Substitutions in a nanobody directed at a YhcH/YjgK/YiaL family protein

Target, a YhcH/YjgK/YiaL family protein: MIIGNLNALPQAGLPLALRQILSRPECSLAALTAREDGRFQPADSDWYCTIGTAQTQAAEQRHTEYHHQWADIQVILSGKETIHAGTLYSGQPDDEQRKPDLFISQQTPQSVTLHLHAGDFAVFLPGEPHQALCAFATPAPVRKAVFKVPRSMLEAP

Starting nanobody, numbered sequentially along its chain: QVQLQESGGGLVQAGGSLRLSCTASGRTDSIYRMGWFRQAPGKDREFVAAIFIVGDVPDNAGSVKGRFTISRDNAKNTVYLQMNSLKPEDTAVYYCAASTEGFGRDPEDYDYWGQGTQVTVSS

The two are predicted to dock like this:
């Protein structure tokens, strides 16, 4: 789990592959904010980004998820988001796979609470449980960019 | 499991209006958002509009903004797409879709699909 702000990218201590992605001109906070909602993927890139508005909910209405093959870079463009996260892999063999590489953990993450504002980001590596789209106080819209980065990019030289 | 049933498709003249309905049944408490895609002959499914169940927050594609309105009836687990000022290019099969999480506009971001309802806009 790595936490930072797009306006202070060197301070985040990102792995080289992730720093190279977020350093692209089209991935600046201003560029992401101005972009239309939808998915984009640069030519010959194995990663992609989805920009859109989501609705935050009370934490008890949010699932906890993890991935095996993808890292998430979750960026707040406008609004606020609470994310609860675990520092330990807690997945069970019988956990629901709701989508390809989307597993639902029955364990509630309790070790980390993130309160994210515009420009803030959180990186969840493969295996790291996270409960996203939690409200600060009351449910509200949040606009975000979510990067999906394949595990192979993190393991490449 | 969630089942989706569309209704309200048909033939309409350009400039006319049509209202699509989609009713969800089964495990409807798991639904995070419901929406509409459309597929014209020879084209891929494209996002039209969706609504988040909490707060009834709409998300409209730019191509239909100002002409189409998505709304929801909580008591009936039903989503409506009000289509006004219809154009021949709006002719497509319209699919209801539902998602249990996320916010993307691609078909792969949705978990459940209806059978589709034909909308034909004559010039």

All structures and effects reported here were predicted by computer, and none was measured.

(1) Y32R/F103L. In the starting binder, Y32 of CDR1 hydrogen-bonded to the backbone of target Q55 and lay against Q57. F103 of CDR3 covered the target's strand residues T50, I51, G52, A54, K144 and V146. The Y32R/F103L form was predicted to grip the target far less tightly. It could not be placed reliably on the target, so its contacts were unknown. Two aromatic rings had gone at once, and neither substitution could be blamed separately.

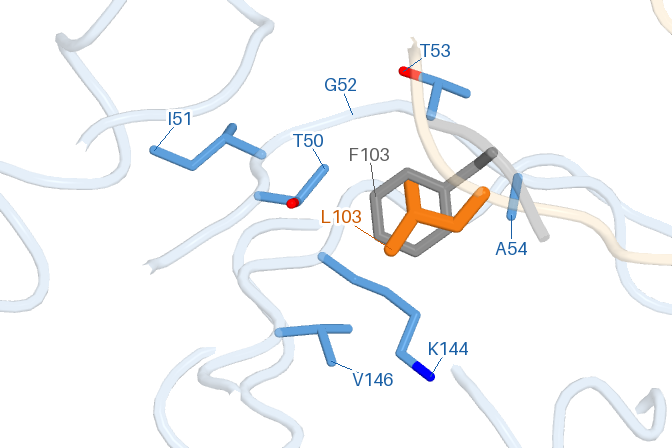
F103L near target T50–A54, K144 and V146, with the old side chain gray, the new one orange and target residues blue. Here and below, any dashes link polar atoms that lie close in one sampled model; a bond that most other predictions lack is treated as absent in the text.

(2) D111E. Binder D111, in CDR3, formed a salt bridge with target loop residue K99. Set against the starting design, the mutant was a stronger predicted binder and became the parent sequence. E111 kept the bridge and also rested against K99, as binder E101 now did. The extra methylene probably let the acid lie along the lysine while still pairing with its charge.

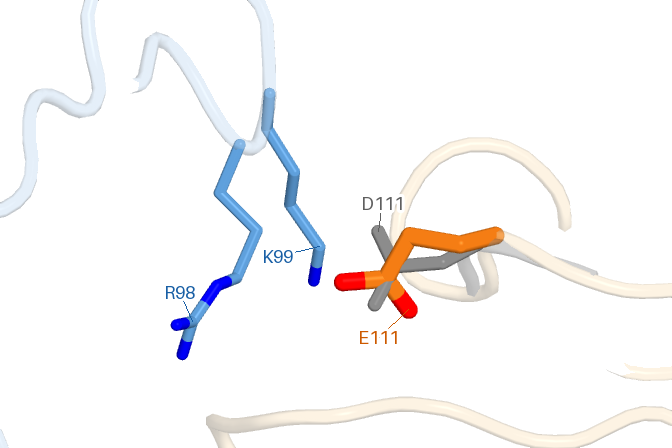
D111E with target R98 and K99.

(3) V57A/R105Y. Binder V57, in CDR2, grazed target Q55, while R105 of CDR3 lay against target D37. This mutant was expected to lose affinity, and the parent sequence stood. A57 had no lasting contact, whereas Y105 reached target D37, G38, T50 and G52. Elsewhere, binder E111 lost its salt bridge to target K99. That loss, or the removal of a positive charge beside D37, may have outweighed the broader contact, but the two substitutions were not separated.

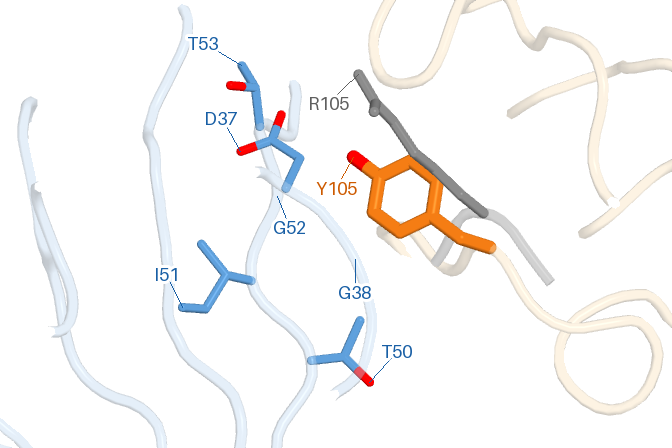
R105Y with target D37, G38 and T50–T53.

(4) E101D/D106E. Binder E101, in CDR3, touched target H63, K99 and L102 and formed a salt bridge with K99, but sat near the like charge of E65. Binder D106, in the same loop, only brushed target R39. The E101D/D106E form gripped the target more tightly in the prediction and became the parent sequence, with D111E retained. D101 formed a salt bridge with target R62, a hydrogen bond to H63 and a backbone hydrogen bond to K99, although it remained near E65. E106 settled against target R39, and binder E111 now touched target R98. The shorter acid seemed to fit the R62/H63 loop and the longer one to reach R39, but their individual shares were unknown.

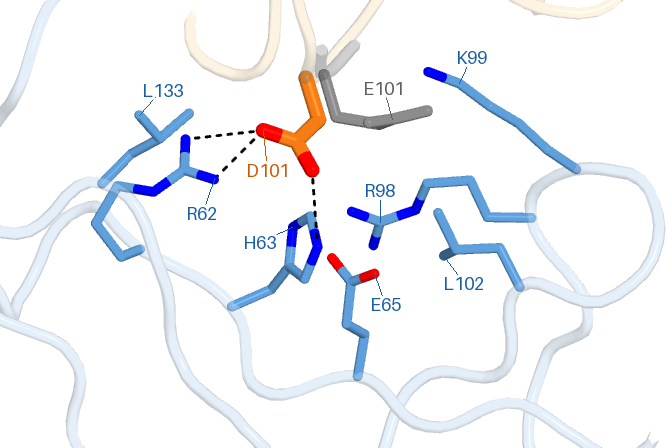
E101D with target R62, H63, E65, R98, K99 and L102.

(5) F52H/V54T. In CDR2, binder F52 rested on target A54 and Q55, and binder V54 on target Q55 and Q57. The mutant was predicted to be roughly equivalent to the parent sequence, which was kept. H52 held both contacts and added a hydrogen bond to the backbone of target T53, while T54 only skimmed the two glutamines. This stretch offered polar groups, which probably explained its tolerance of more polar side chains of similar shape.

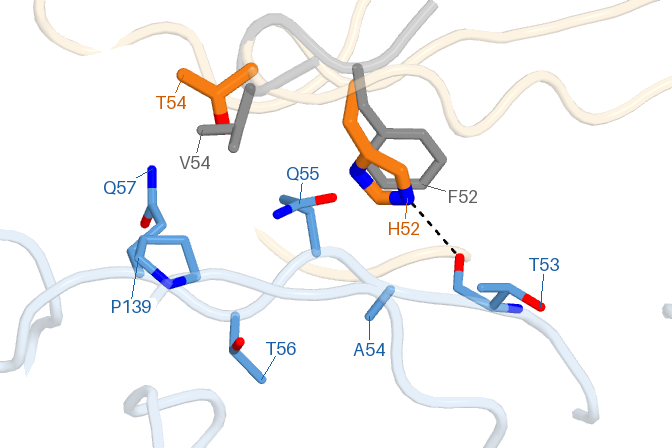
F52H/V54T with target T53–Q57 and P139.

(6) V54T. Binder V54, which leaned on target Q55 and Q57, was changed alone. The computed affinity stayed about level, and the parent sequence remained. T54 again met the glutamines only lightly, and binder V57 shifted from target Q55 to P141. Close contact from valine thus appeared dispensable, and comparison with mutant 5 suggested that F52H was also nearly neutral, despite its extra hydrogen bond.

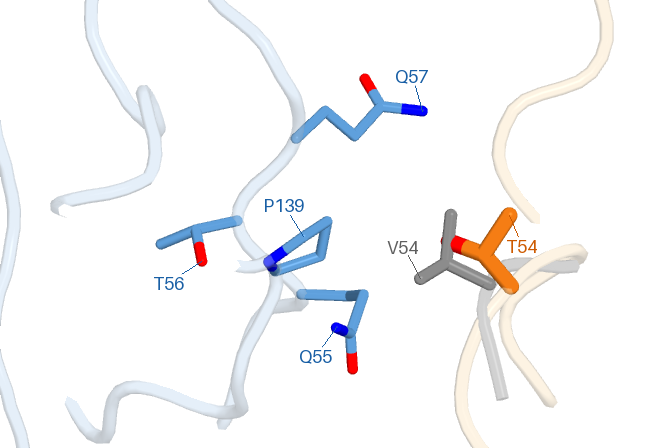
V54T with target Q55, T56, Q57 and P139.

(7) V54T/F103I. Here the valine beside target Q55 and Q57 was replaced together with the phenylalanine lying across the target's strands. The V54T/F103I form was modelled as holding the target less tightly and was set aside. T54 made only faint contact, and I103 reached target T50, I51, G52, A54 and K144 but not V146. Since V54T alone had been neutral, F103I was the likelier cause.

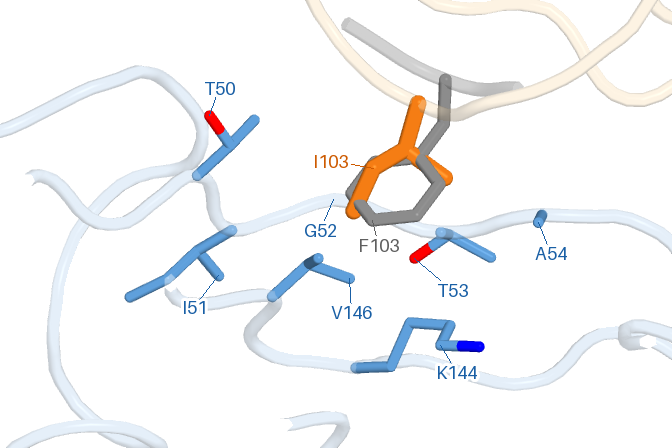
F103I with target T50–A54, K144 and V146.

(8) F103I. Binder F103, in contact with target T50, I51, G52, A54, K144 and V146, was replaced by itself. Against the parent sequence, this mutant was a weaker predicted binder and was not kept. I103 touched all the same residues, so their identity did not explain the loss. Fit probably mattered: glycine leaves the face of a strand open, and a flat ring could cover target G52 more closely than a branched chain.

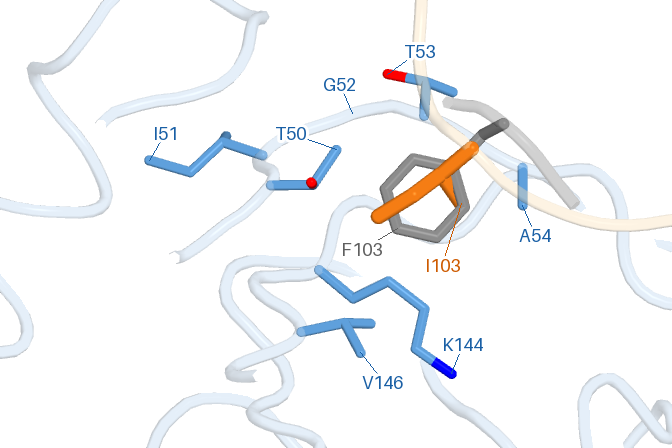
F103I with target T50–A54, K144 and V146.

(9) V54I/F103Y. A methyl was added to binder V54, beside target Q55 and Q57, and a hydroxyl to the F103 ring over target G52. A large loss of affinity was predicted, and the parent sequence stood. I54 touched only Q57. Y103 left target T50, I51, K144 and V146 and lay on G52, T53, A54 and L133, while binder D101 traded its salt bridge with target R62 for one with K99. The hydroxyl may have displaced the ring and disturbed CDR3, although a contribution from V54I could not be excluded.

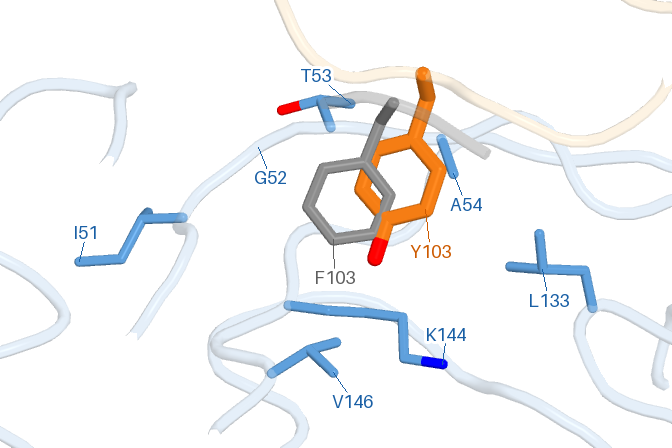
F103Y with target I51–A54, L133, K144 and V146.

(10) Y32L. Binder Y32 hydrogen-bonded to the backbone of target Q55 and rested against Q57. The Y32L form had a looser predicted grip and was discarded. L32 kept the Q57 contact but, having no polar side-chain group, lost the hydrogen bond. Binder S99 and D101 also lost their hydrogen bonds to target K99, while binder T100 gained bonds to target R62 and R98. Tyrosine therefore seemed to supply a polar anchor that hydrophobic contact could not replace.

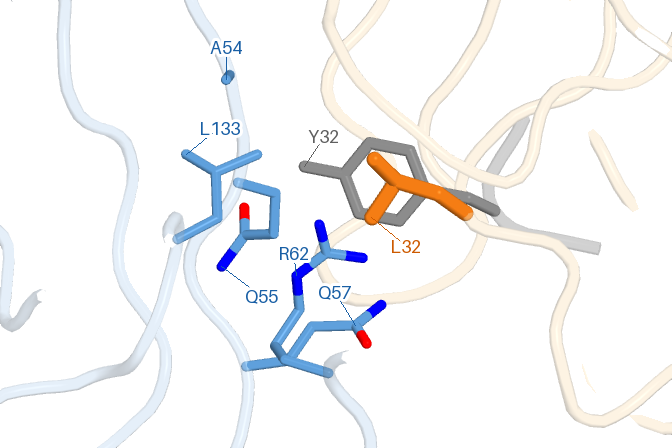
Y32L with target A54, Q55, Q57, R62 and L133.

(11) F103D/E111Q. Binder F103 covered the strand surface around target G52, and binder E111 lay along target R98 and K99, forming a salt bridge with the latter. The mutant was computed to be a much weaker binder than the parent sequence, which was retained. D103 touched only target A54 and L133, and the uncharged Q111 kept only R98. A small acid was probably ill suited to replace a hydrophobic ring, but the simultaneous loss of the salt bridge left the cost undivided.

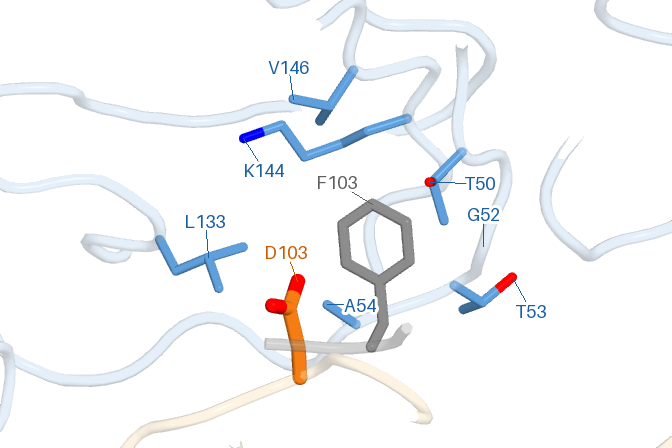
F103D with target T50, G52–A54, L133, K144 and V146.

(12) T100G. Binder T100, in CDR3, made only glancing contact with target R98. The mutant was expected to lose affinity and did not replace the parent sequence. G100 lay loosely near target R62, H63 and R98, and its neighbor D101 lost the backbone hydrogen bond to target K99. Threonine restricts the backbone far more than glycine does, so its role may have been to hold the loop in shape.

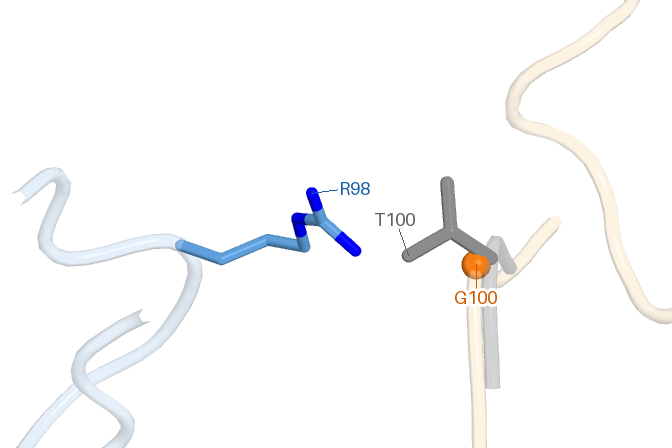
T100G with target R98.

(13) F103T. The binder's ring over target T50–G52, A54, K144 and V146 gave way to a small, polar side chain. The predicted grip of the F103T form was far looser, and the parent sequence stayed. T103 reached only target G52, T53 and A54, and binder S99 and D101 lost hydrogen bonds to target K99. Threonine was probably too small and too polar to cover the patch, and the disturbance appeared to spread along CDR3.

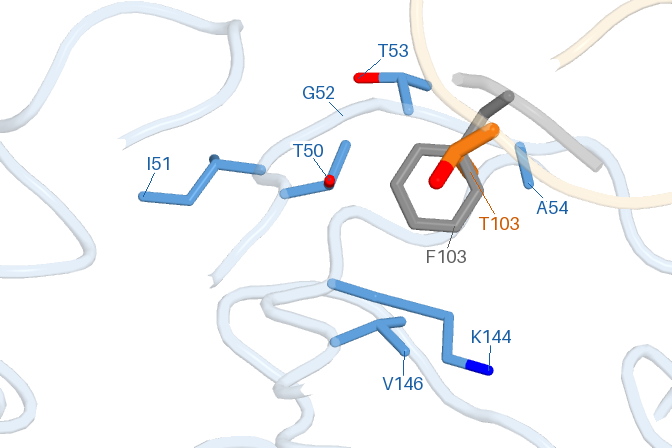
F103T with target T50–A54, K144 and V146.

(14) D29S. Binder D29, in CDR1, had no persistent contact with the target. The mutant was an approximately equivalent binder in the prediction, and the parent sequence was kept. S29 likewise made no lasting contact, so the charge at this position was presumably too remote to matter.

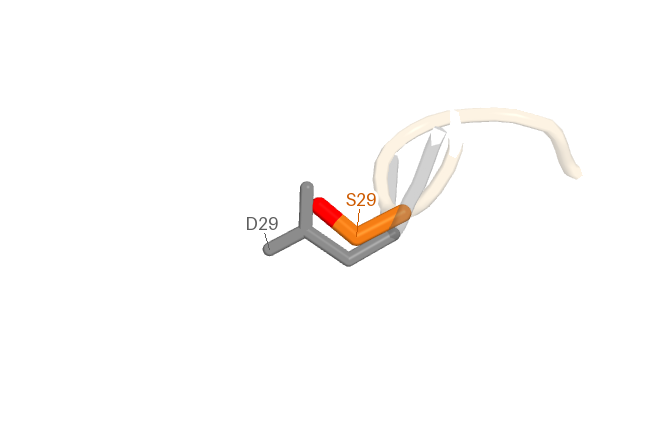
D29S, with no target residue near enough to be drawn.

(15) F52R/F103V. Binder F52 lay on target A54 and Q55, and binder F103 on the adjoining strand surface around G52. The mutant was predicted to lose much of its affinity and was dropped. No trustworthy bound arrangement emerged from which to read contacts. The earlier results at position 103 made the valine a plausible cause, but the long, charged arginine at 52 was never examined alone.

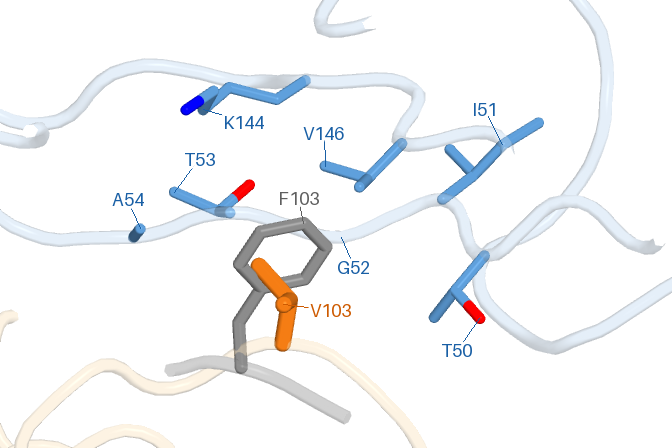
F103V with target T50–A54, K144 and V146.

(16) F103P. Proline replaced the binder phenylalanine that spanned target T50–G52, A54, K144 and V146. The F103P form was computed to hold the target less tightly, leaving the parent sequence in place. P103 retained target G52, K144 and V146 but missed T50, I51 and A54. As with isoleucine, the loss was smaller than with threonine, perhaps because a nonpolar side chain could still cover part of the patch.

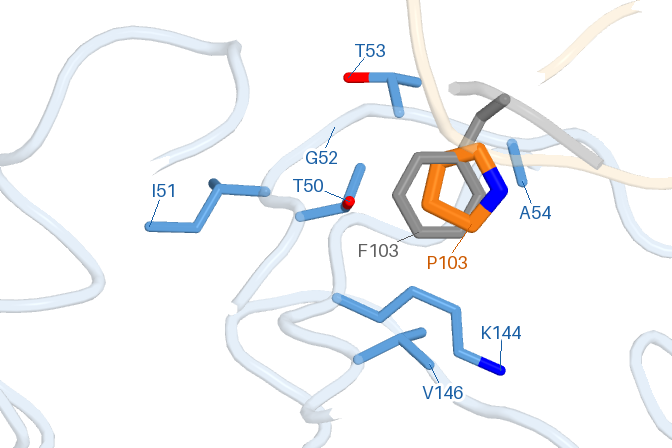
F103P with target T50–A54, K144 and V146.

The best design was mutant 4, which carried E101D/D106E/D111E. It was predicted to bind far better than the starting nanobody, and its interface was modelled with confidence.

Final sequence: QVQLQESGGGLVQAGGSLRLSCTASGRTDSIYRMGWFRQAPGKDREFVAAIFIVGDVPDNAGSVKGRFTISRDNAKNTVYLQMNSLKPEDTAVYYCAASTDGFGREPEDYEYWGQGTQVTVSS

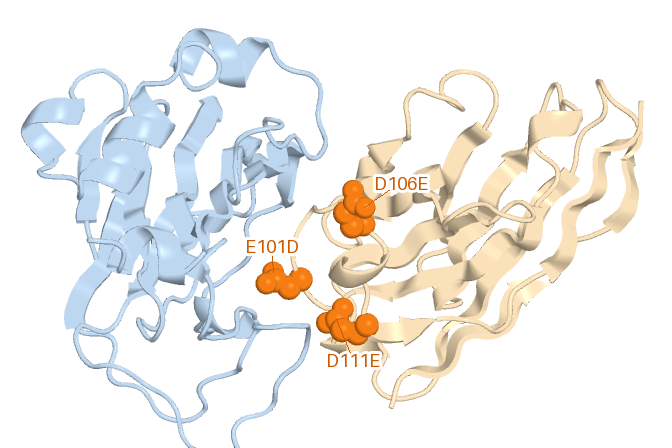
The final complex, with the target pale blue, the binder pale orange and the side chains that differ from the start as orange spheres.

The predictions favored a binder that laid a flat, nonpolar ring on the target's strands and offered acids to its basic loops. Binder F103 supplied the ring, over target G52 and its neighbors, and every mutant that replaced it fared worse. The favored acids were E111 at target R98 and K99 and, as a pair, D101 at target R62 and H63 with E106 at target R39. Both improvements changed the length of acidic side chains and preserved their charge. Binder E108, paired with target R39, and D109, hydrogen-bonded to target K99 through the backbone, completed this network but were not varied.

The predictions also favored tyrosine at binder position 32, for its hydrogen bond to the backbone of target Q55, and threonine over glycine at 100. There was latitude for serine at 29, threonine at 54 and, alongside it, histidine at 52. They argued against smaller or more polar residues at 103, a more flexible backbone at 100 and, less certainly, changes that broke the salt bridge between binder E111 and target K99.